What is the target here? It is a DnaJ-like protein from Cytophagales, and the sequence shown may be one domain of it. DnaJ proteins are best known as co-chaperones that work with Hsp70.

Target sequence: MEFEAYLRLKKIDPQTFSTVDPDRYAEWKALFITMHPESFTAQKKFLVNEIRRRYHLKEDVSKPQ

Where is the binder meant to sit, and what does that surface look like? The site is mostly helical, with a few loop residues at its edge. It is strongly basic, with Lys10, Lys11, Arg24, Lys44, Lys45, Arg52 and Arg53, but Phe46 and Leu47 add a greasy patch, and Gln43, Asn49 and Glu50 add polar groups. The binder is an antibody Fv, with heavy chain HC and light chain LC, each numbered sequentially from its first residue.

Starting binder: VH: QVQLVQSGAEVKKPGSSVKVSCKASGGDLIYLDISWVRQAPGQGLEWMGWIFPADGDTNYAQKFQGRVIITADESSNTAYMELNSLKSEDTAVYYCAKLRFSGSESDTSPAYINMDIWGQGTMVTVSS VL: DIVLTQTPLSLPVSLGDQASISCRSSQSLLSSYGYDNLHWYLQKPGQSPKLLIYKASNRESGVPDRFSGSGSGTDFTLKISRVEAEDLGVYFCSQSSSNGHATFGAGTKLELK

Folding the sequences together gives this model.
Amino acid sequence: MEFEAYLRLKKIDPQTFSTVDPDRYAEWKALFITMHPESFTAQKKFLVNEIRRRYHLKEDVSKPQ
Amino acid sequence: QVQLVQSGAEVKKPGSSVKVSCKASGGDLIYLDISWVRQAPGQGLEWMGWIFPADGDTNYAQKFQGRVIITADESSNTAYMELNSLKSEDTAVYYCAKLRFSGSESDTSPAYINMDIWGQGTMVTVSS
Amino acid sequence: DIVLTQTPLSLPVSLGDQASISCRSSQSLLSSYGYDNLHWYLQKPGQSPKLLIYKASNRESGVPDRFSGSGSGTDFTLKISRVEAEDLGVYFCSQSSSNGHATFGAGTKLELK
Repeated sequence: MEFEAYLRLKKIDPQTFSTVDPDRYAEWKALFITMHPESFTAQKKFLVNEIRRRYHLKEDVSKPQ
Repeated sequence: QVQLVQSGAEVKKPGSSVKVSCKASGGDLIYLDISWVRQAPGQGLEWMGWIFPADGDTNYAQKFQGRVIITADESSNTAYMELNSLKSEDTAVYYCAKLRFSGSESDTSPAYINMDIWGQGTMVTVSS
Repeated sequence: DIVLTQTPLSLPVSLGDQASISCRSSQSLLSSYGYDNLHWYLQKPGQSPKLLIYKASNRESGVPDRFSGSGSGTDFTLKISRVEAEDLGVYFCSQSSSNGHATFGAGTKLELK
């Protein structure tokens, strides 16, 4: 699984995360490729939740209604 | 402003189960972390567990491990707490509360957690 | 689990009195960031608990300045400079510094003499 796909699965916007917090993004991406996605989640449980709240992947607000 | 509205009072028999709902309004449940706390009559507060509704991850107090199931349903914007194998000492008011925490430097622990918004409580009475 | 011991369990006062409530932790609550993961809640009769003080000394929005929290490590104090009728109820200290598990003190009932 690619890191960006993992982030989207966790409702984290990869572009916002990488733009606003590039050092952490790079650190996380490098660590992510060394382990199973479930192990990454277990190791970073609270931090993943924190990052999701800061850089939440939003539904398209321009979507027809 | 986020509000948490809980289901109504319940009367249950020993050995049965109860499922209390906690509906969020004024915000999406996936942006809220939900904790459950109970209070027996005339007693103090007892933490039961929490859930991160966005991915369904849970954490339970050891006392309730194996008896409590905390879930969240994004489509109904509602969190649930189910307590199984009820006993008379489970008679209590059950609260849901929104967790608030700041960024954490720890991979496994937030810097702090508190409960800034509370539901109105749900009385559960367990009697024969 | 971390044990929080509150004293006194009952605090009878007259309106206008200063009140002081103690919370002692079985383990240090000082975080790696240099602040304490100790919080205070007030539960008024028939109501849900409400957050008063977070991180030992920070007043929650809307909490009057007659409430103050102090202390660090294992010993914490909540003070009310002049008790008003709306301050009556049960005060709980709480922590959640480790793996996200919360514990509460047994509570201190602030009541009229």

How far can the results be trusted? Every structure and every effect described here comes from computation, and nothing has been measured in a laboratory. The starting design has no reliable predicted placement on the target, so its contacts cannot be listed.

What happens when the first heavy-chain loop takes HC Asp33Glu and the long third loop takes HC Ser102Thr? Predicted affinity stays about level, and neither replacement is kept. Both are conservative: Glu keeps the negative charge of Asp, and Thr keeps the hydroxyl of Ser. That mildness may be why little changes, but without a dependable pose before or after, no contact can confirm it.

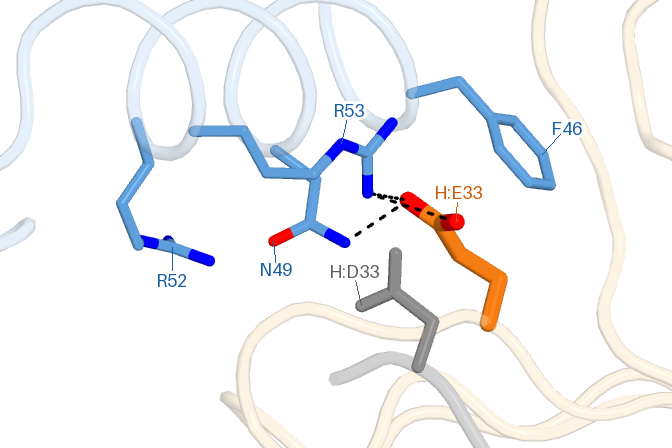
Close-up of HC Asp33Glu near target Phe46, Asn49, Arg52 and Arg53, with the old side chain in gray, the new one in orange and the target's residues in blue. The close-ups each come from a single predicted structure, whose polar contacts are dashed; the discussion ignores those that don't recur across predictions.

What if HC Asp55Tyr, in the second heavy-chain loop, is combined with HC Phe101Asp and HC Ser106Ala in the third? This design is predicted to bind worse, so the starting design remains the running best. The set removes an acid at 55, adds one at 101 and trims a hydroxyl at 106. Neither version has a trustworthy pose, so the loss cannot be assigned to any one of the three.

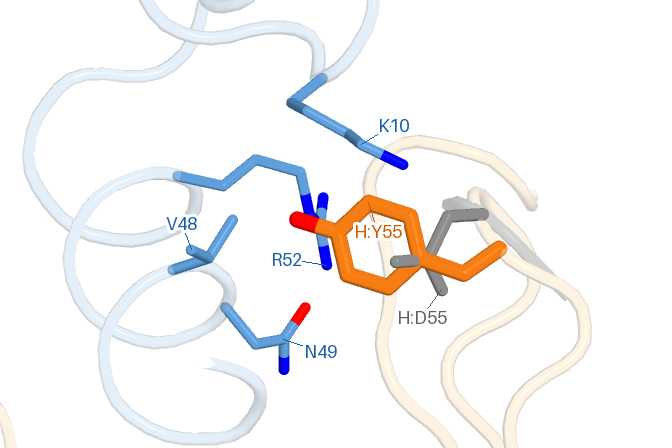
Close-up of HC Asp55Tyr with target Lys10, Val48, Asn49 and Arg52.

Does an acid in the first loop, HC Tyr31Glu, work alongside a hydroxyl-bearing ring in the second, HC Phe52Tyr? Predicted binding is weaker, and both replacements are dropped. A negative charge might seem welcome beside so many Lys and Arg residues, yet the pair does not deliver. With no reliable placement for either version, the contacts offer no explanation.

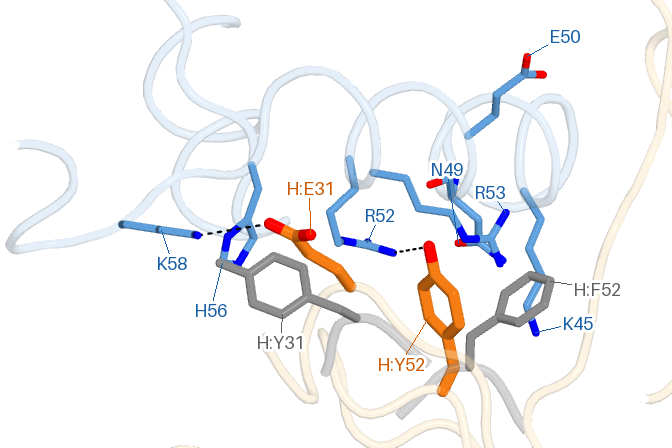
Close-up of HC Phe52Tyr and HC Tyr31Glu, with target Lys45, Asn49, Glu50, Arg52, Arg53, His56 and Lys58.

Can HC Phe52Tyr do better in other company, with HC Asp57Lys in the same loop and LC Asn99Ser in the third light-chain loop? No: the trio is expected to reduce affinity and is not carried forward. Asp57Lys swaps a negative charge for a positive one, which is likely to suit a basic surface poorly. That is only an inference, since the pose is unclear and the three replacements arrive together.

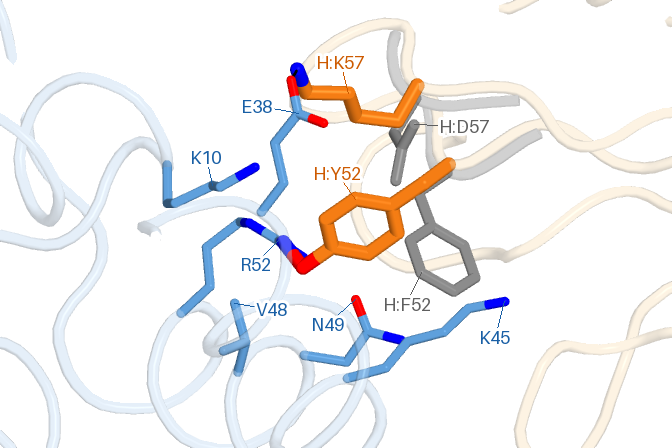
Close-up of HC Phe52Tyr and HC Asp57Lys, the old binder laid onto the new pose, with target Lys10, Glu38, Lys45, Val48, Asn49 and Arg52.

What do three replacements in the third heavy-chain loop do together: HC Gly103Val, HC Thr108Asp and HC Ala111Ile? Predicted affinity rises, and all three carry forward into a new running best. A usable pose now appears. HC Val103 nestles against Phe46, Leu47 and Glu50, while HC Asp108 lies against Gln43 and Lys44; HC Ile111 has no lasting target contact. A greasy side chain by Phe46 and Leu47, and an acid by a lysine, both look chemically sensible, though the gain belongs to the set.

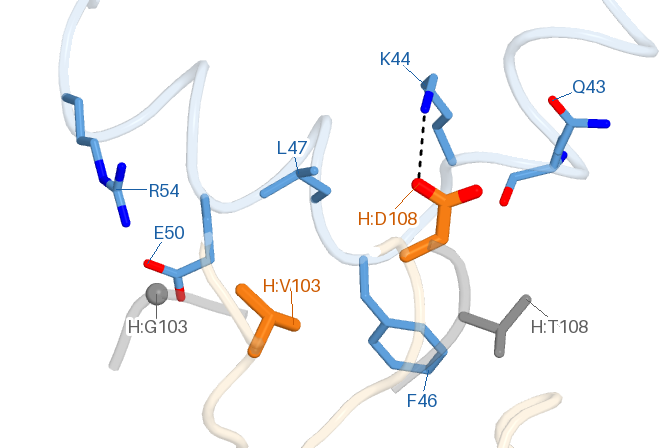
Close-up of HC Thr108Asp and HC Gly103Val with target Gln43, Lys44, Phe46, Leu47, Glu50 and Arg54.

Would aromatic rings serve in place of two acids, through HC Asp33Tyr and HC Asp108His? Predicted binding is far weaker, and the running best keeps both acids. There, HC Asp33 hydrogen-bonds to Asn49 and forms a salt bridge with Arg53, while HC Asp108 rests on Gln43 and Lys44. With the replacements, the model no longer places either residue dependably. Losing negative charge on a basic surface is a plausible cause, but the two effects are not separated.

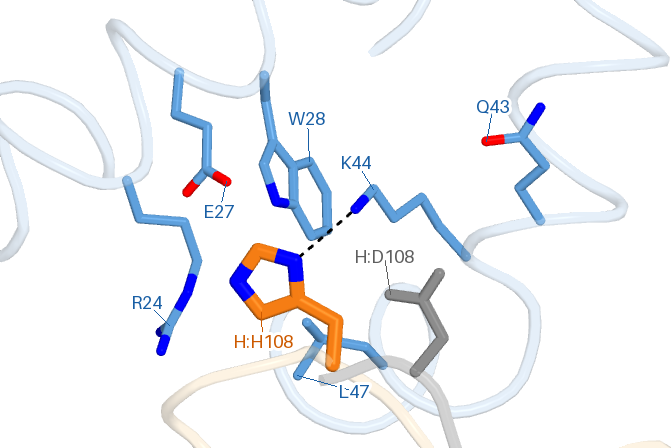
Close-up of HC Asp108His with target Arg24, Glu27, Trp28, Gln43, Lys44 and Leu47.

Can a small neutral side chain replace the acid in the second loop, with HC Asp55Thr, while the light chain turns greasier with LC Ser98Ile? The pair is predicted to bind much worse and is rejected. HC Asp55 had a salt bridge with Arg52, which Thr cannot form; LC Ser98 had only a glancing contact with Phe46. The lost charge pairing is the likelier cause, though this design does not isolate it.

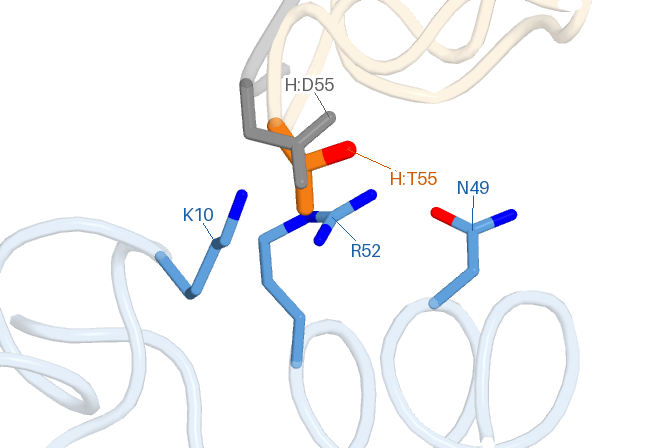
Close-up of HC Asp55Thr, the variant laid onto the earlier design's pose, with target Lys10, Asn49 and Arg52.

How does a flexible thioether compare with a ring at position 52, when HC Phe52Met comes with HC Ile113Val in the third loop? Predicted affinity is essentially unchanged, so neither is kept. HC Phe52 covers Phe46 and Asn49; HC Met52 covers both and also reaches Lys45. HC Ile113 gives up a marginal touch on Phe46 when it becomes Val, and HC Asp55 gains a salt bridge with Lys10. Met seems able to fill the greasy role of Phe here, but the added contacts bring no predicted gain.

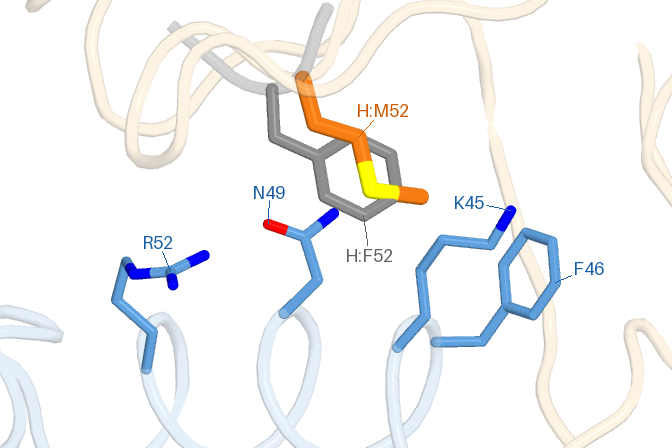
Close-up of HC Phe52Met with target Lys45, Phe46, Asn49 and Arg52.

What if HC Tyr31Glu returns, now with LC Ser98Trp? Predicted binding is about equal, and the running best stands. HC Tyr31 had used its backbone to hydrogen-bond with Arg53; HC Glu31 only grazes that residue. The large LC Trp98 makes only slight contact with Gln43 and Phe46. Elsewhere, HC Asp57 gains a salt bridge with Lys10 and HC Asp108 gains one with Arg24, though HC Asp108 leaves Gln43. These gains and losses may roughly cancel.

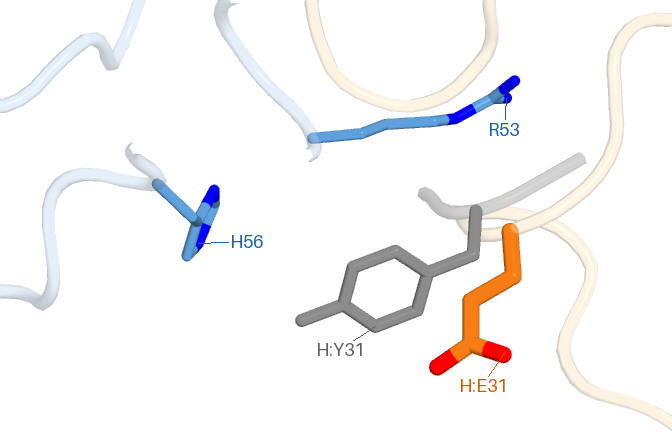
Close-up of HC Tyr31Glu with target Arg53 and His56.

Can the second loop give up aromatic bulk, with HC Trp50Gln and HC Phe52Leu? Predicted affinity falls, and both aromatics stay. HC Trp50 covers Lys45 and Phe46, and HC Phe52 covers Phe46 and Asn49; after the replacements neither position has a dependable placement. A polar Gln and a smaller Leu probably cover Phe46 less well, but the share of each is unknown.

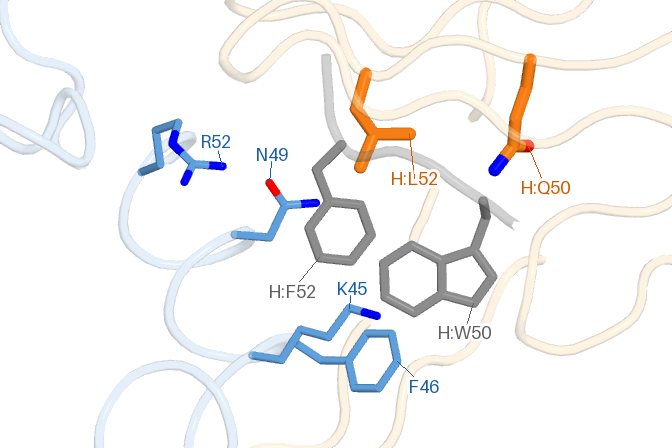
Close-up of HC Phe52Leu and HC Trp50Gln with target Lys45, Phe46, Asn49 and Arg52.

What if HC Phe52Met is paired instead with a longer acid, HC Asp55Glu? Predicted binding is far stronger, and both replacements enter the running best. HC Met52 again covers Lys45, Phe46 and Asn49. HC Asp55 had bridged Arg52 alone, while HC Glu55 bridges both Lys10 and Arg52. HC Tyr31 also shifts: its backbone bond to Arg53 goes, and its side chain now bonds to the backbone of Lys11. Since Met52 brought no gain beside Val113, Glu55 is a likely contributor, but neither replacement is tested alone.

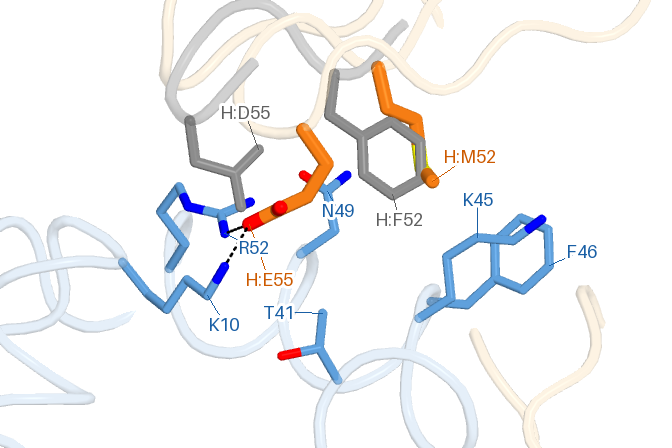
Close-up of HC Phe52Met and HC Asp55Glu with target Lys10, Thr41, Lys45, Phe46, Asn49 and Arg52.

Are the first loop and position 108 open to other polar groups, with HC Ile30Gln, HC Asp33Gln and HC Asp108Glu? Predicted affinity drops sharply, and none is kept. HC Ile30 lies against Lys11, and HC Asp33 holds Asn49 and Arg53. The side chain of HC Asp108 now hydrogen-bonds to the backbone of Lys45, Phe46 and Leu47. All three lose a reliable placement. Gln33 has no charge to offer Arg53, and Glu108 keeps its charge but is longer, so a fit specific to Asp is possible.

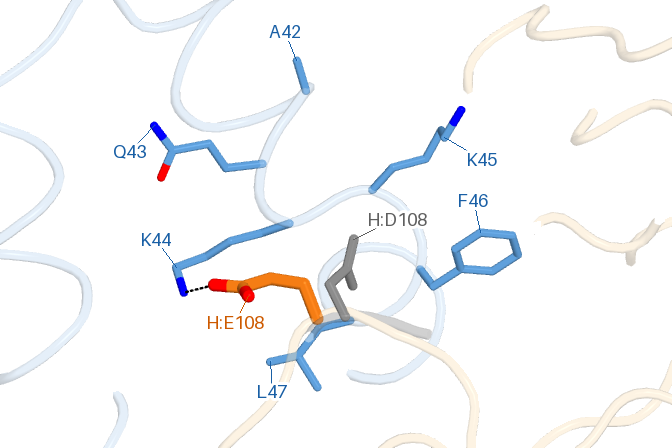
Close-up of HC Asp108Glu with target Ala42, Gln43, Lys44, Lys45, Phe46 and Leu47.

Does the first loop accept a larger greasy group and a rigid one, HC Ile30Phe with HC Asp33Pro? This design is expected to reduce affinity greatly, and the running best is unchanged. HC Ile30 had contacted Lys11, and HC Asp33 had held Asn49 and Arg53; neither new residue is placed with any certainty. Pro33 cannot supply the lost negative charge, which is the simplest explanation, though Phe30 may also play a part.

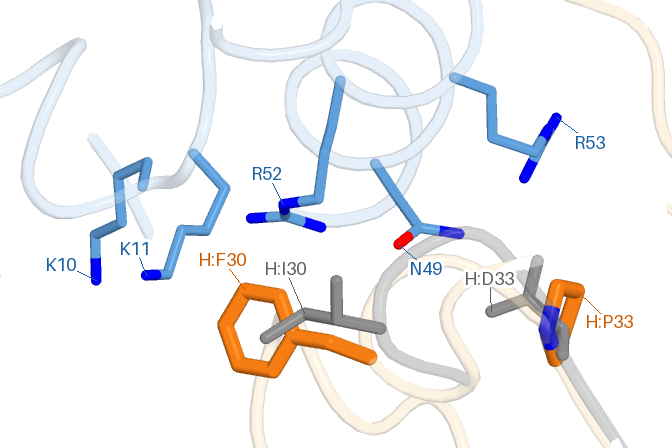
Close-up of HC Ile30Phe and HC Asp33Pro, the variant laid onto the earlier design's pose, with target Lys10, Lys11, Asn49, Arg52 and Arg53.

Can replacements away from the target matter, such as HC Tyr112Asn in the third heavy-chain loop and LC Tyr33Asn in the first light-chain loop? Predicted affinity rises, and both Asn residues carry forward. None of the four side chains, old or new, has a lasting target contact. The one recorded gain is a hydrogen bond from the backbone of HC Phe101 to Arg53. An indirect effect on loop shape is possible, but the contacts do not establish it.

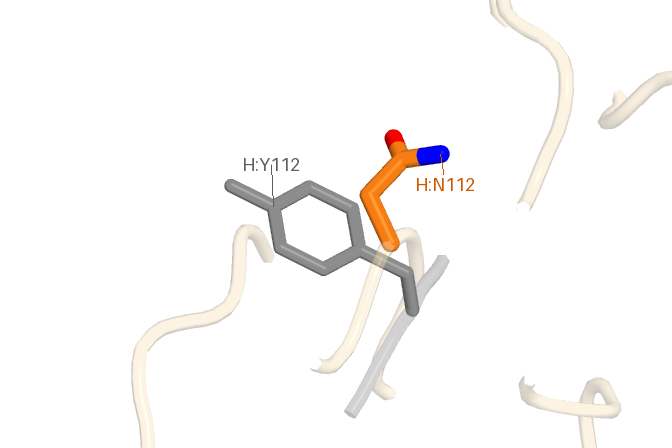
Close-up of HC Tyr112Asn, where no target residue is close enough to be drawn.

What happens when polar groups take over two contact positions, HC Tyr31Glu and HC Val103Ser? The pair is predicted to bind far worse, and Tyr31 and Val103 stay. The HC Tyr31 side chain bonds to the backbone of Lys11 and Leu57 and covers Lys11, Arg52 and His56; HC Glu31 only skims Arg53 and His56. HC Ser103 hydrogen-bonds to Glu50 but loses the cover Val103 gave Phe46 and Leu47. Lost greasy contact is a reasonable explanation, shared between two positions.

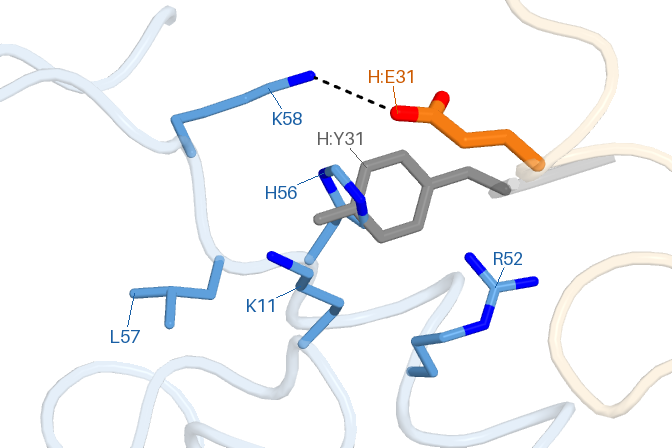
Close-up of HC Tyr31Glu with target Lys11, Arg52, His56, Leu57 and Lys58.

Could the third loop trade a greasy group and an acid for two amides, HC Val103Asn and HC Glu105Gln? Predicted binding is much weaker, and neither replacement is adopted. HC Val103 covers Phe46, Leu47 and Glu50, while HC Glu105 bridges Arg24 and rests on Leu47. The new residues have no dependable placement. Gln105 is uncharged and cannot keep the salt bridge, while Asn103 is a polar group facing a greasy patch; either could contribute.

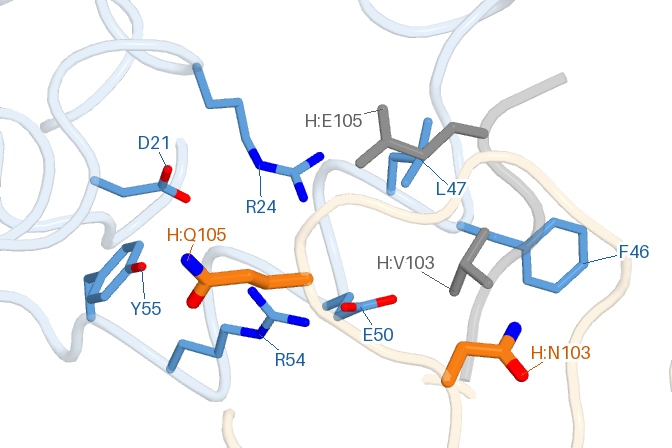
Close-up of HC Val103Asn and HC Glu105Gln, the variant laid onto the earlier design's pose, with target Asp21, Arg24, Phe46, Leu47, Glu50, Arg54 and Tyr55.

Which design comes out best overall? It is the one carrying HC Phe52Met, Asp55Glu, Gly103Val, Thr108Asp, Ala111Ile and Tyr112Asn with LC Tyr33Asn. It is predicted to bind far better than the start, through an interface modelled with moderate confidence.

Final binder: VH: QVQLVQSGAEVKKPGSSVKVSCKASGGDLIYLDISWVRQAPGQGLEWMGWIMPAEGDTNYAQKFQGRVIITADESSNTAYMELNSLKSEDTAVYYCAKLRFSVSESDDSPININMDIWGQGTMVTVSS VL: DIVLTQTPLSLPVSLGDQASISCRSSQSLLSSNGYDNLHWYLQKPGQSPKLLIYKASNRESGVPDRFSGSGSGTDFTLKISRVEAEDLGVYFCSQSSSNGHATFGAGTKLELK

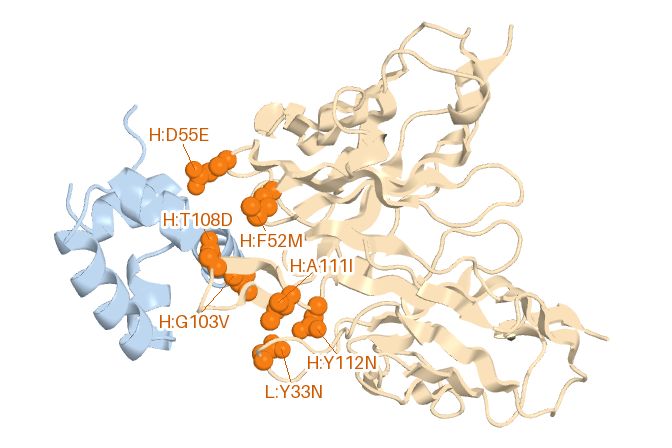
The whole final complex, with the target in pale blue, the binder in pale orange and the side chains that differ from the start as orange spheres.

What, then, does this target want from a binder? The predictions favor acids set against its basic residues: HC Asp33 for Arg53, HC Glu55 for Lys10 and Arg52, HC Glu105 for Arg24, and HC Asp108 beside Lys44 and Lys45. Once a pose exists, every design that neutralizes one of these acids is predicted to lose, though always with another replacement present. Size may matter too, since Glu55 arrives with a large gain and Glu108 with a large loss, neither of them tested alone.

And between the charges? Phe46 and Leu47 favor greasy cover from HC Trp50, Met52 and Val103; Ser or Asn at 103, and Gln50 with Leu52, all accompany losses. HC Tyr31 looks worth keeping in the final setting, although Glu31 made little difference in an earlier one. The light chain makes no listed contact in the final model, so the heavy chain appears to carry the interface. What is best avoided is uncharged or positive groups where the acids sit, and polar ones over the greasy patch.